The target is a cupin domain-containing protein from Oscillatoriaceae.

Target sequence: MINESRINEIKNTWVKKGFKCEVSITPPGEYWSSDGHETDEVIIPLEGELELSLRGKTFRSTIGEEIVIPAGEPHTFKSVGKVASRVYWLYGYEHE

Starting antibody Fv, with heavy (HC) and light (LC) chains each numbered sequentially: VH: QVQLQESGPGLVKPSETLSLTCTVSGYSITSESRWNWIRQPFGKGLEWMGYIDGLGETNFNPSLKNRVTISRDTSKNQFSLKLSSVTAADTAVYYCARISPPPERGYWGQGTTVTVSS VL: DIQMTQSPSSLSASVGDRVTITCRASQDISKFLNWYQQKPGKAPKLLIYYADILLSGVPSRFSGSGSGTDYTFTISSLQPEDIATYFCQQWLSGLLTFGGGTKLEIK

Predicted structure:
Amino acid sequence: MINESRINEIKNTWVKKGFKCEVSITPPGEYWSSDGHETDEVIIPLEGELELSLRGKTFRSTIGEEIVIPAGEPHTFKSVGKVASRVYWLYGYEHE
Amino acid sequence: QVQLQESGPGLVKPSETLSLTCTVSGYSITSESRWNWIRQPFGKGLEWMGYIDGLGETNFNPSLKNRVTISRDTSKNQFSLKLSSVTAADTAVYYCARISPPPERGYWGQGTTVTVSS
Amino acid sequence: DIQMTQSPSSLSASVGDRVTITCRASQDISKFLNWYQQKPGKAPKLLIYYADILLSGVPSRFSGSGSGTDYTFTISSLQPEDIATYFCQQWLSGLLTFGGGTKLEIK
């Protein structure tokens, strides 16, 4: 069972560091890819299923999991479930 | 803070290749975004042409029958459109746009008019 | 390919009127629909995300609703500055499609 208090604690930790937080909604079957960012980026899955490729591994996300994408790290994530994927998307100041 | 600006010739002859460049400032084109080209013939609706994403992967409107190429130059933070074998039907305002999930919702260039004429 | 049918194509209304524009998708798009405003000579501006989420800074007189294939955009009390063309746009698939637009004029 995913603890909403734990999710909020993770979110607030990064927001306190100056990261912005937004909810991102991704349609089933859609994907995003990146060569990496100049700052760390964090994904906290809230609903749906994500398949992530990071550091040579591909895996499914868990609701409430803190997924840290280190600065400079190439990655791909894909919404693979039947419903839209919702995440907290936490990103640094330089990303605006 | 994020800004997109189209540049390129305003007049292109039929059968030639239309070539445009979008210069992006305030954000890296290699981040999680889709960098789109969208056009609008005068007095008509918007037509999505395609995108290039943060890894350089592309997706194109199949109605353009492989006439479209989108590429990027990461060192200049630019992405570009080529549309081959143009006709008068390709006369339009051309926009570059970041249309993607947060944080990059809805940044558009001002548009550039391209006229295809002899 | 998902086709968007937008109506009406043009609309004339008075200041203070309630304005309604509709879009119908050729298949269920599960609220993956945006509404844009385009002023003459300008690029489109996103007003409404995911059928009904109003973007920051967009006046509260604008709203969206709908699900499945049928979506509605509403201006509760038309203002003079709302003269524009309005477009819906689906984003369920990788192929984006726009409605034909509704040109809104003020009497």

All structures and binding effects here come from prediction, not from laboratory measurement.

HC Gly54, in CDR-H2, only grazes target Ser33, Ser34 and Asp35. What's the binding verdict on HC G54D?

Result: Unfavorable, with weaker predicted binding. The aspartate hydrogen-bonds to target Ser33, but a larger, charged side chain may fit poorly here.

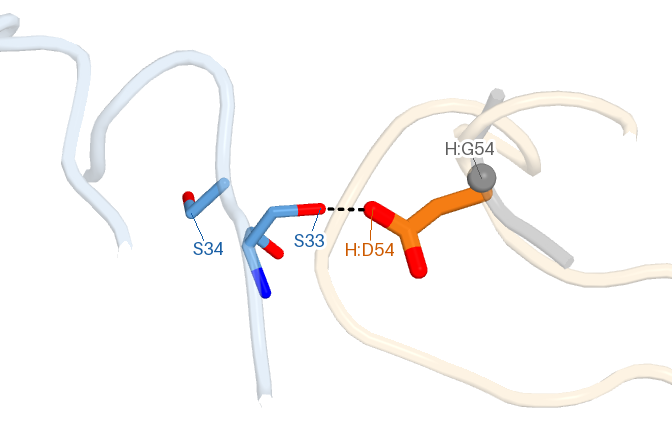
HC G54D by target Ser33 and Ser34, with the old side chain gray, the new orange and target residues blue. Throughout, dashed lines are the polar contacts of just the one model drawn; the text follows the consensus of the predictions, so the two can differ.

LC Leu92, in CDR-L3, brushes target Pro27. Would the LC L92A mutant improve on the best design so far?

Result: Yes, a predicted improvement, and we keep it. Alanine only skims target Pro27 and Glu30, but HC contacts appear with target Trp32, Gly36 and Glu94. Shedding bulk perhaps lets the antibody settle better.

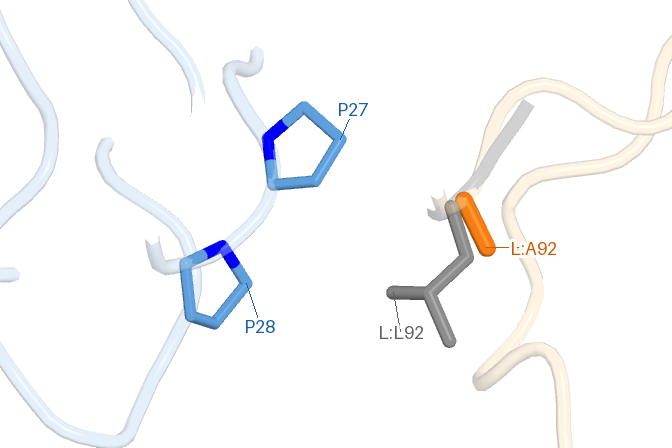
LC L92A near target Pro27 and Pro28.

In CDR-H3, HC Ser100 grazes target Trp32, while HC Arg105 forms a salt bridge with target Glu22 near the like-charged Lys20. Would HC S100Y with R105W lose grip?

Result: Yes, the modelled grip loosens. The tyrosine packs against target Trp32 and Trp89, but the new tryptophan finds no stable partner, and contacts with target Glu94 disappear. Either mutation could be responsible.

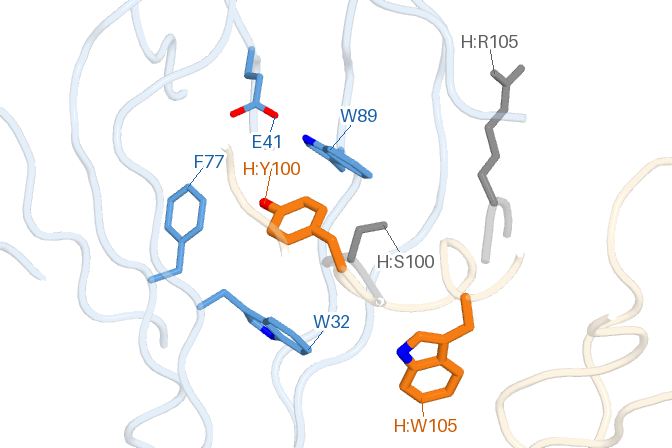
HC S100Y and R105W with target Trp32, Glu41, Phe77 and Trp89.

LC Phe32, in CDR-L1, lies against target Thr26, Pro27, Pro28 and Ala84. Is LC F32V worth synthesizing for tighter binding?

Result: No, it is predicted to bind worse. Valine retains only target Pro27, probably lacking the ring's breadth to cover this patch.

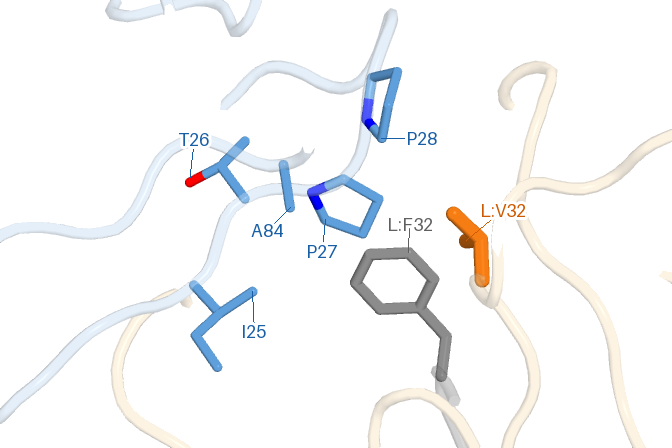
LC F32V beside target Ile25 to Pro28 and Ala84.

HC Gly54 now shares a backbone hydrogen bond with target Asp35. Is binding worse or better with HC G54R?

Result: Worse, by prediction. Arginine hydrogen-bonds to target Ser33 and packs against it and Ser34, but the antibody shifts. Since both charges fare poorly, size may be the problem.

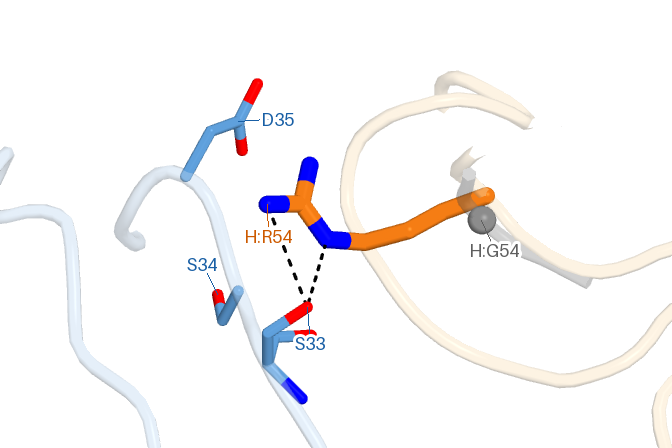
HC G54R by target Ser33, Ser34 and Asp35.

HC Thr30, in CDR-H1, hydrogen-bonds to target Ser34, Asp35 and Gly36 and rests on Asp35. How does HC T30S fare?

Result: No real predicted change, so threonine stays. Serine loses the bond to target Gly36 but preserves those made through its own backbone, which may matter more.

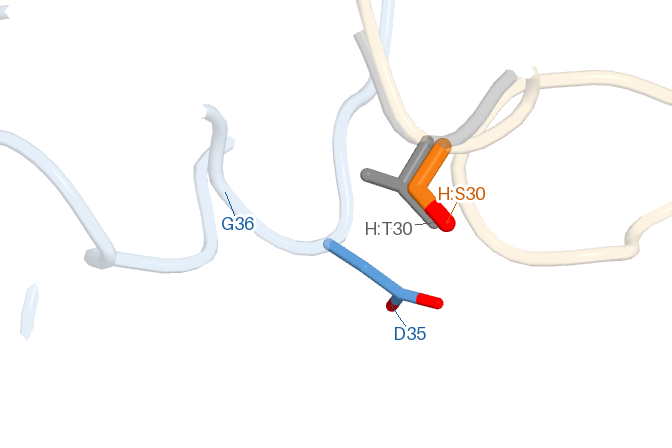
HC T30S near target Asp35 and Gly36.

HC Arg105 still pairs with target Glu22, close to Lys20. Would switching to HC R105L improve our hold?

Result: Yes, computed binding improves, and leucine is carried forward. It packs against target Tyr91. In this setting, that contact and relief from repulsion by Lys20 apparently outweigh the salt bridge.

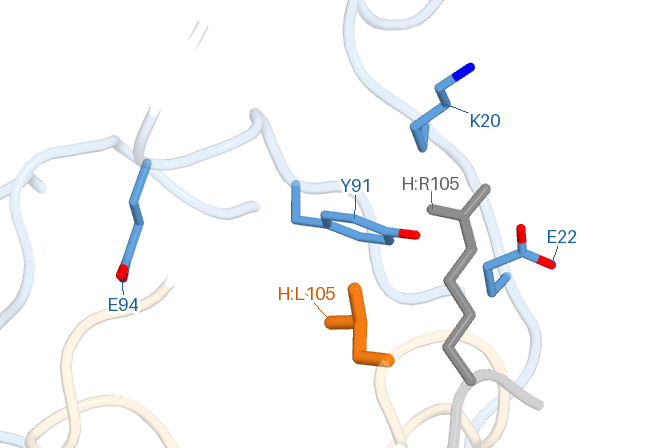
HC R105L with target Lys20, Glu22, Tyr91 and Glu94.

With HC Leu105 resting on target Tyr91, would HC L105I loosen the grip?

Result: Yes, the predicted grip weakens. Isoleucine makes no lasting contact. It is just as hydrophobic, but branching nearer the backbone probably hampers its reach.

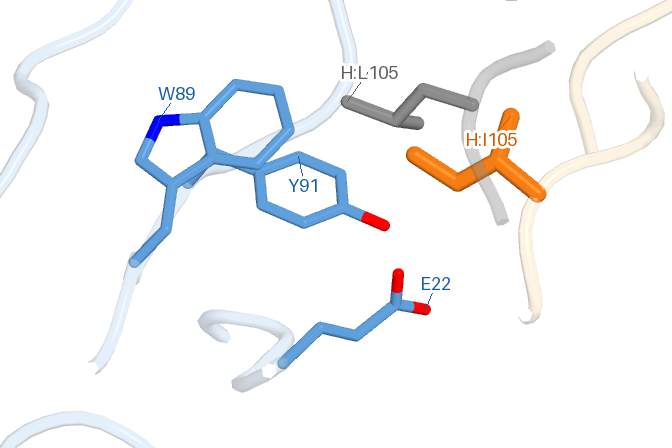
HC L105I near target Glu22, Trp89 and Tyr91.

HC Thr30 binds along target Ser34 to Gly36, and framework LC Tyr49 packs against target Ile25 and hydrogen-bonds to its backbone. Is HC T30N with LC Y49E worth making?

Result: No, expect weaker binding. Asparagine keeps the bond to target Ser34 and touches His37 but gives up Asp35 and Gly36, while glutamate loses Ile25. Either loss could explain the decline.

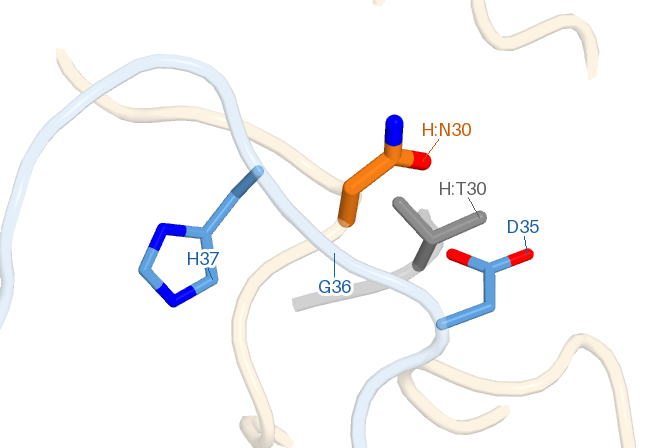
HC T30N by target Asp35, Gly36 and His37.

In CDR-H3, HC Pro102 touches target Glu22 and Trp89, and HC Leu105 touches target Tyr91. Is binding worse or better with HC P102T and L105W?

Result: Neither; predicted binding is about the same, and we adopt neither mutation. Both retain their packing and add hydrogen bonds, threonine to the target Val23 backbone and tryptophan to Tyr91. Losses elsewhere, including LC Tyr49's bond to target Ile25, may offset this.

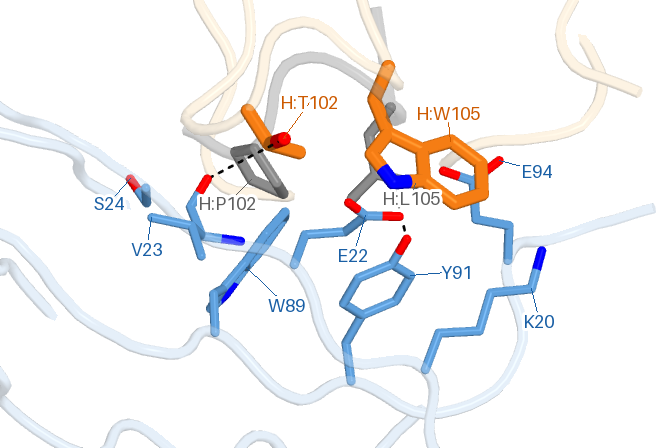
HC P102T and L105W among target residues including Glu22, Val23, Trp89 and Tyr91.

HC Glu32, in CDR-H1, nestles among target Trp32, Ser34, His75 and Trp89 and hydrogen-bonds to His37 and His75, despite the nearby negative Glu41. What's the verdict on HC E32L?

Result: Unfavorable, as modelled binding weakens. Leucine adds packing with target Ser33 and Phe77 but cannot hydrogen-bond to the histidines. This pocket seems to need a polar partner despite its aromatic lining.

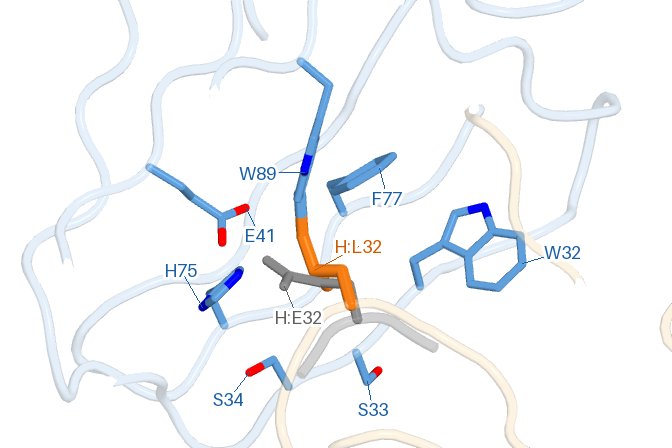
HC E32L with target residues including Trp32, Glu41, His75, Phe77 and Trp89.

LC Phe32 covers target Pro27, Pro28 and Ala84. Would LC F32S beat the best design so far?

Result: No, a large predicted setback. Serine touches only target Pro27. Small and polar, it likely replaces even less of the ring's nonpolar surface than valine does.

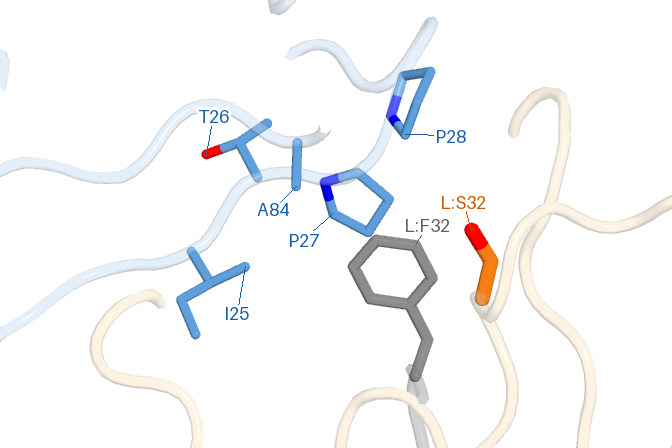
LC F32S beside target Ile25 to Pro28 and Ala84.

HC Glu57, in CDR-H2, hardly reaches target Tyr31. Would the HC E57D mutant lose grip?

Result: No, the computed grip stays about the same, and glutamate remains. The shorter aspartate has no steady partner, but there is apparently little to lose.

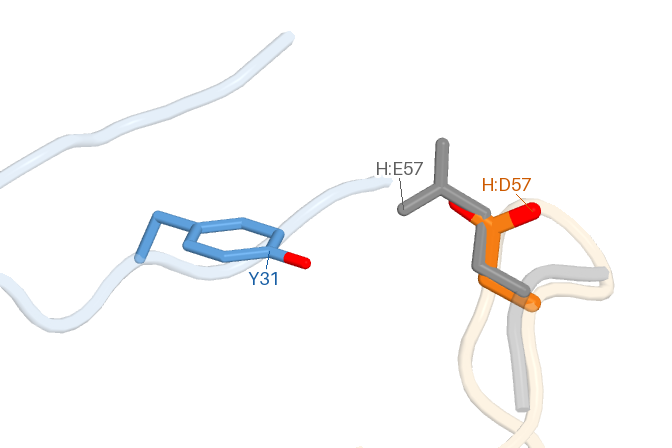
HC E57D near target Tyr31.

HC Gly54 has its backbone bond to target Asp35, and neighboring HC Leu55 leans on target Ser33 and Asp35. Is HC G54S with L55V worth synthesizing?

Result: Yes, likely, since predicted binding strengthens, and both are kept. Serine hydrogen-bonds to the target Ser33 backbone, while valine only brushes Tyr31 and Ser33. This compact pair may suit the strand better, though we cannot credit either mutation alone.

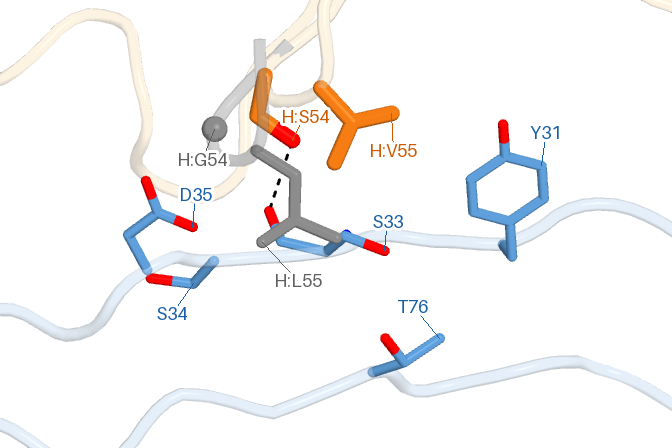
HC G54S and L55V with target Tyr31, Ser33, Ser34, Asp35 and Thr76.

In its pocket, HC Glu32 now hydrogen-bonds to target Ser34, His75 and the Ser33 backbone. Is binding worse or better with HC E32Y?

Result: Far worse, in the prediction. Tyrosine packs widely, including against target Trp32, His37, His75 and Trp89, but loses those hydrogen bonds. Its hydroxyl seems no substitute for a carboxylate.

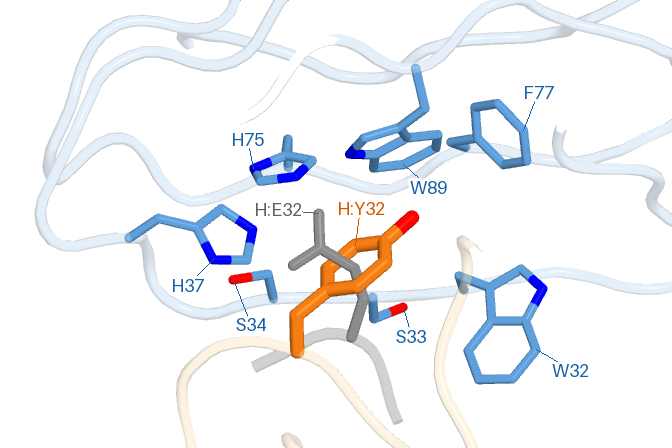
HC E32Y among target residues including Trp32, His37, His75 and Trp89.

LC Tyr49 both packs against target Ile25 and bonds to its backbone. What should we make of LC Y49W?

Result: Very unfavorable, with much weaker predicted binding. Tryptophan keeps the packing but loses the hydrogen bond, suggesting that the hydroxyl matters or that the bigger ring fits badly.

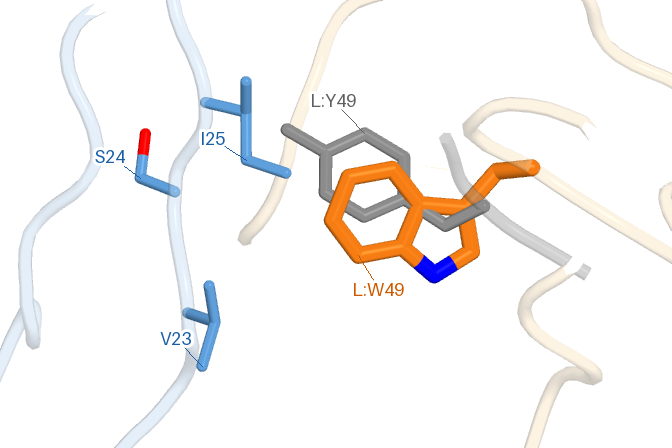
LC Y49W by target Val23, Ser24 and Ile25.

HC Leu105 still rests on target Tyr91. Would restoring arginine, with HC L105R, improve on the best design so far?

Result: Yes, a predicted improvement, and we keep it. Arginine now packs against target Tyr91 and forms salt bridges with Glu41 and Glu94, rather than sitting by Glu22 and Lys20. The intervening CDR-H2 mutations may favor this placement, so a residue's value can depend on its context.

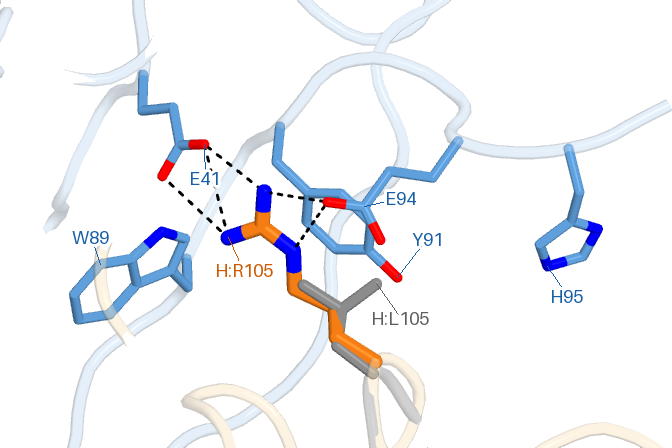
HC L105R with target Glu41, Trp89, Tyr91, Glu94 and His95.

HC Glu32 hydrogen-bonds to target His37 and His75 amid Trp32, Phe77 and Trp89. Would HC E32I loosen the grip?

Result: Yes, the modelled grip loosens greatly. Isoleucine is left with target Trp32 and a backbone bond to Ser33. Losing the histidine bonds along with most of the packing probably explains the drop.

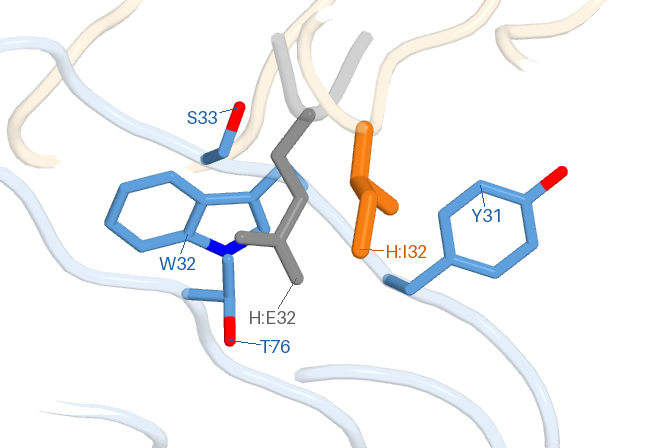
HC E32I near target Tyr31, Trp32, Ser33 and Thr76.

The best design overall carries LC L92A, HC G54S and HC L55V, with HC Arg105 restored, and is predicted to bind far better than the start.

Final sequence: VH: QVQLQESGPGLVKPSETLSLTCTVSGYSITSESRWNWIRQPFGKGLEWMGYIDSVGETNFNPSLKNRVTISRDTSKNQFSLKLSSVTAADTAVYYCARISPPPERGYWGQGTTVTVSS VL: DIQMTQSPSSLSASVGDRVTITCRASQDISKFLNWYQQKPGKAPKLLIYYADILLSGVPSRFSGSGSGTDYTFTISSLQPEDIATYFCQQWASGLLTFGGGTKLEIK

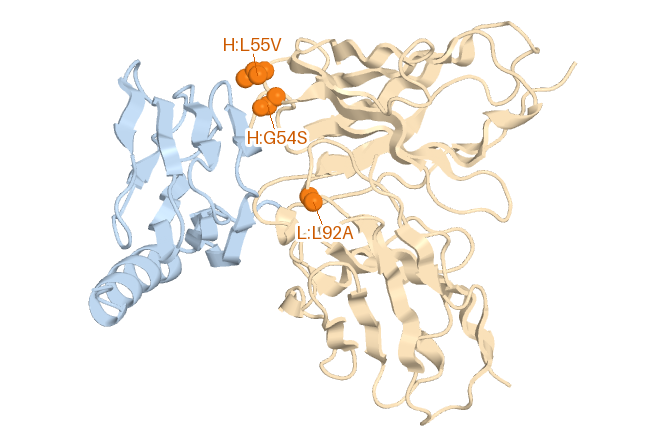
The final complex, target pale blue and antibody pale orange, with side chains that differ from the start as orange spheres.

So what does this target want? The predictions favor glutamate at HC 32, bonding to target His37 and His75; phenylalanine at LC 32, covering target Pro27, Pro28 and Ala84; and tyrosine at LC 49, holding target Ile25. At HC 105 they favor a side chain that reaches target Tyr91, ideally arginine when it can also meet Glu41 and Glu94. Compact residues suit the rest: alanine at LC 92, serine and valine together at HC 54 and 55, and threonine or serine at HC 30.

The predictions argue against larger, charged residues at HC 54, small ones at LC 32, tryptophan at LC 49, isoleucine at HC 105, and trading the hydrogen bonds of HC Glu32 for hydrophobic packing.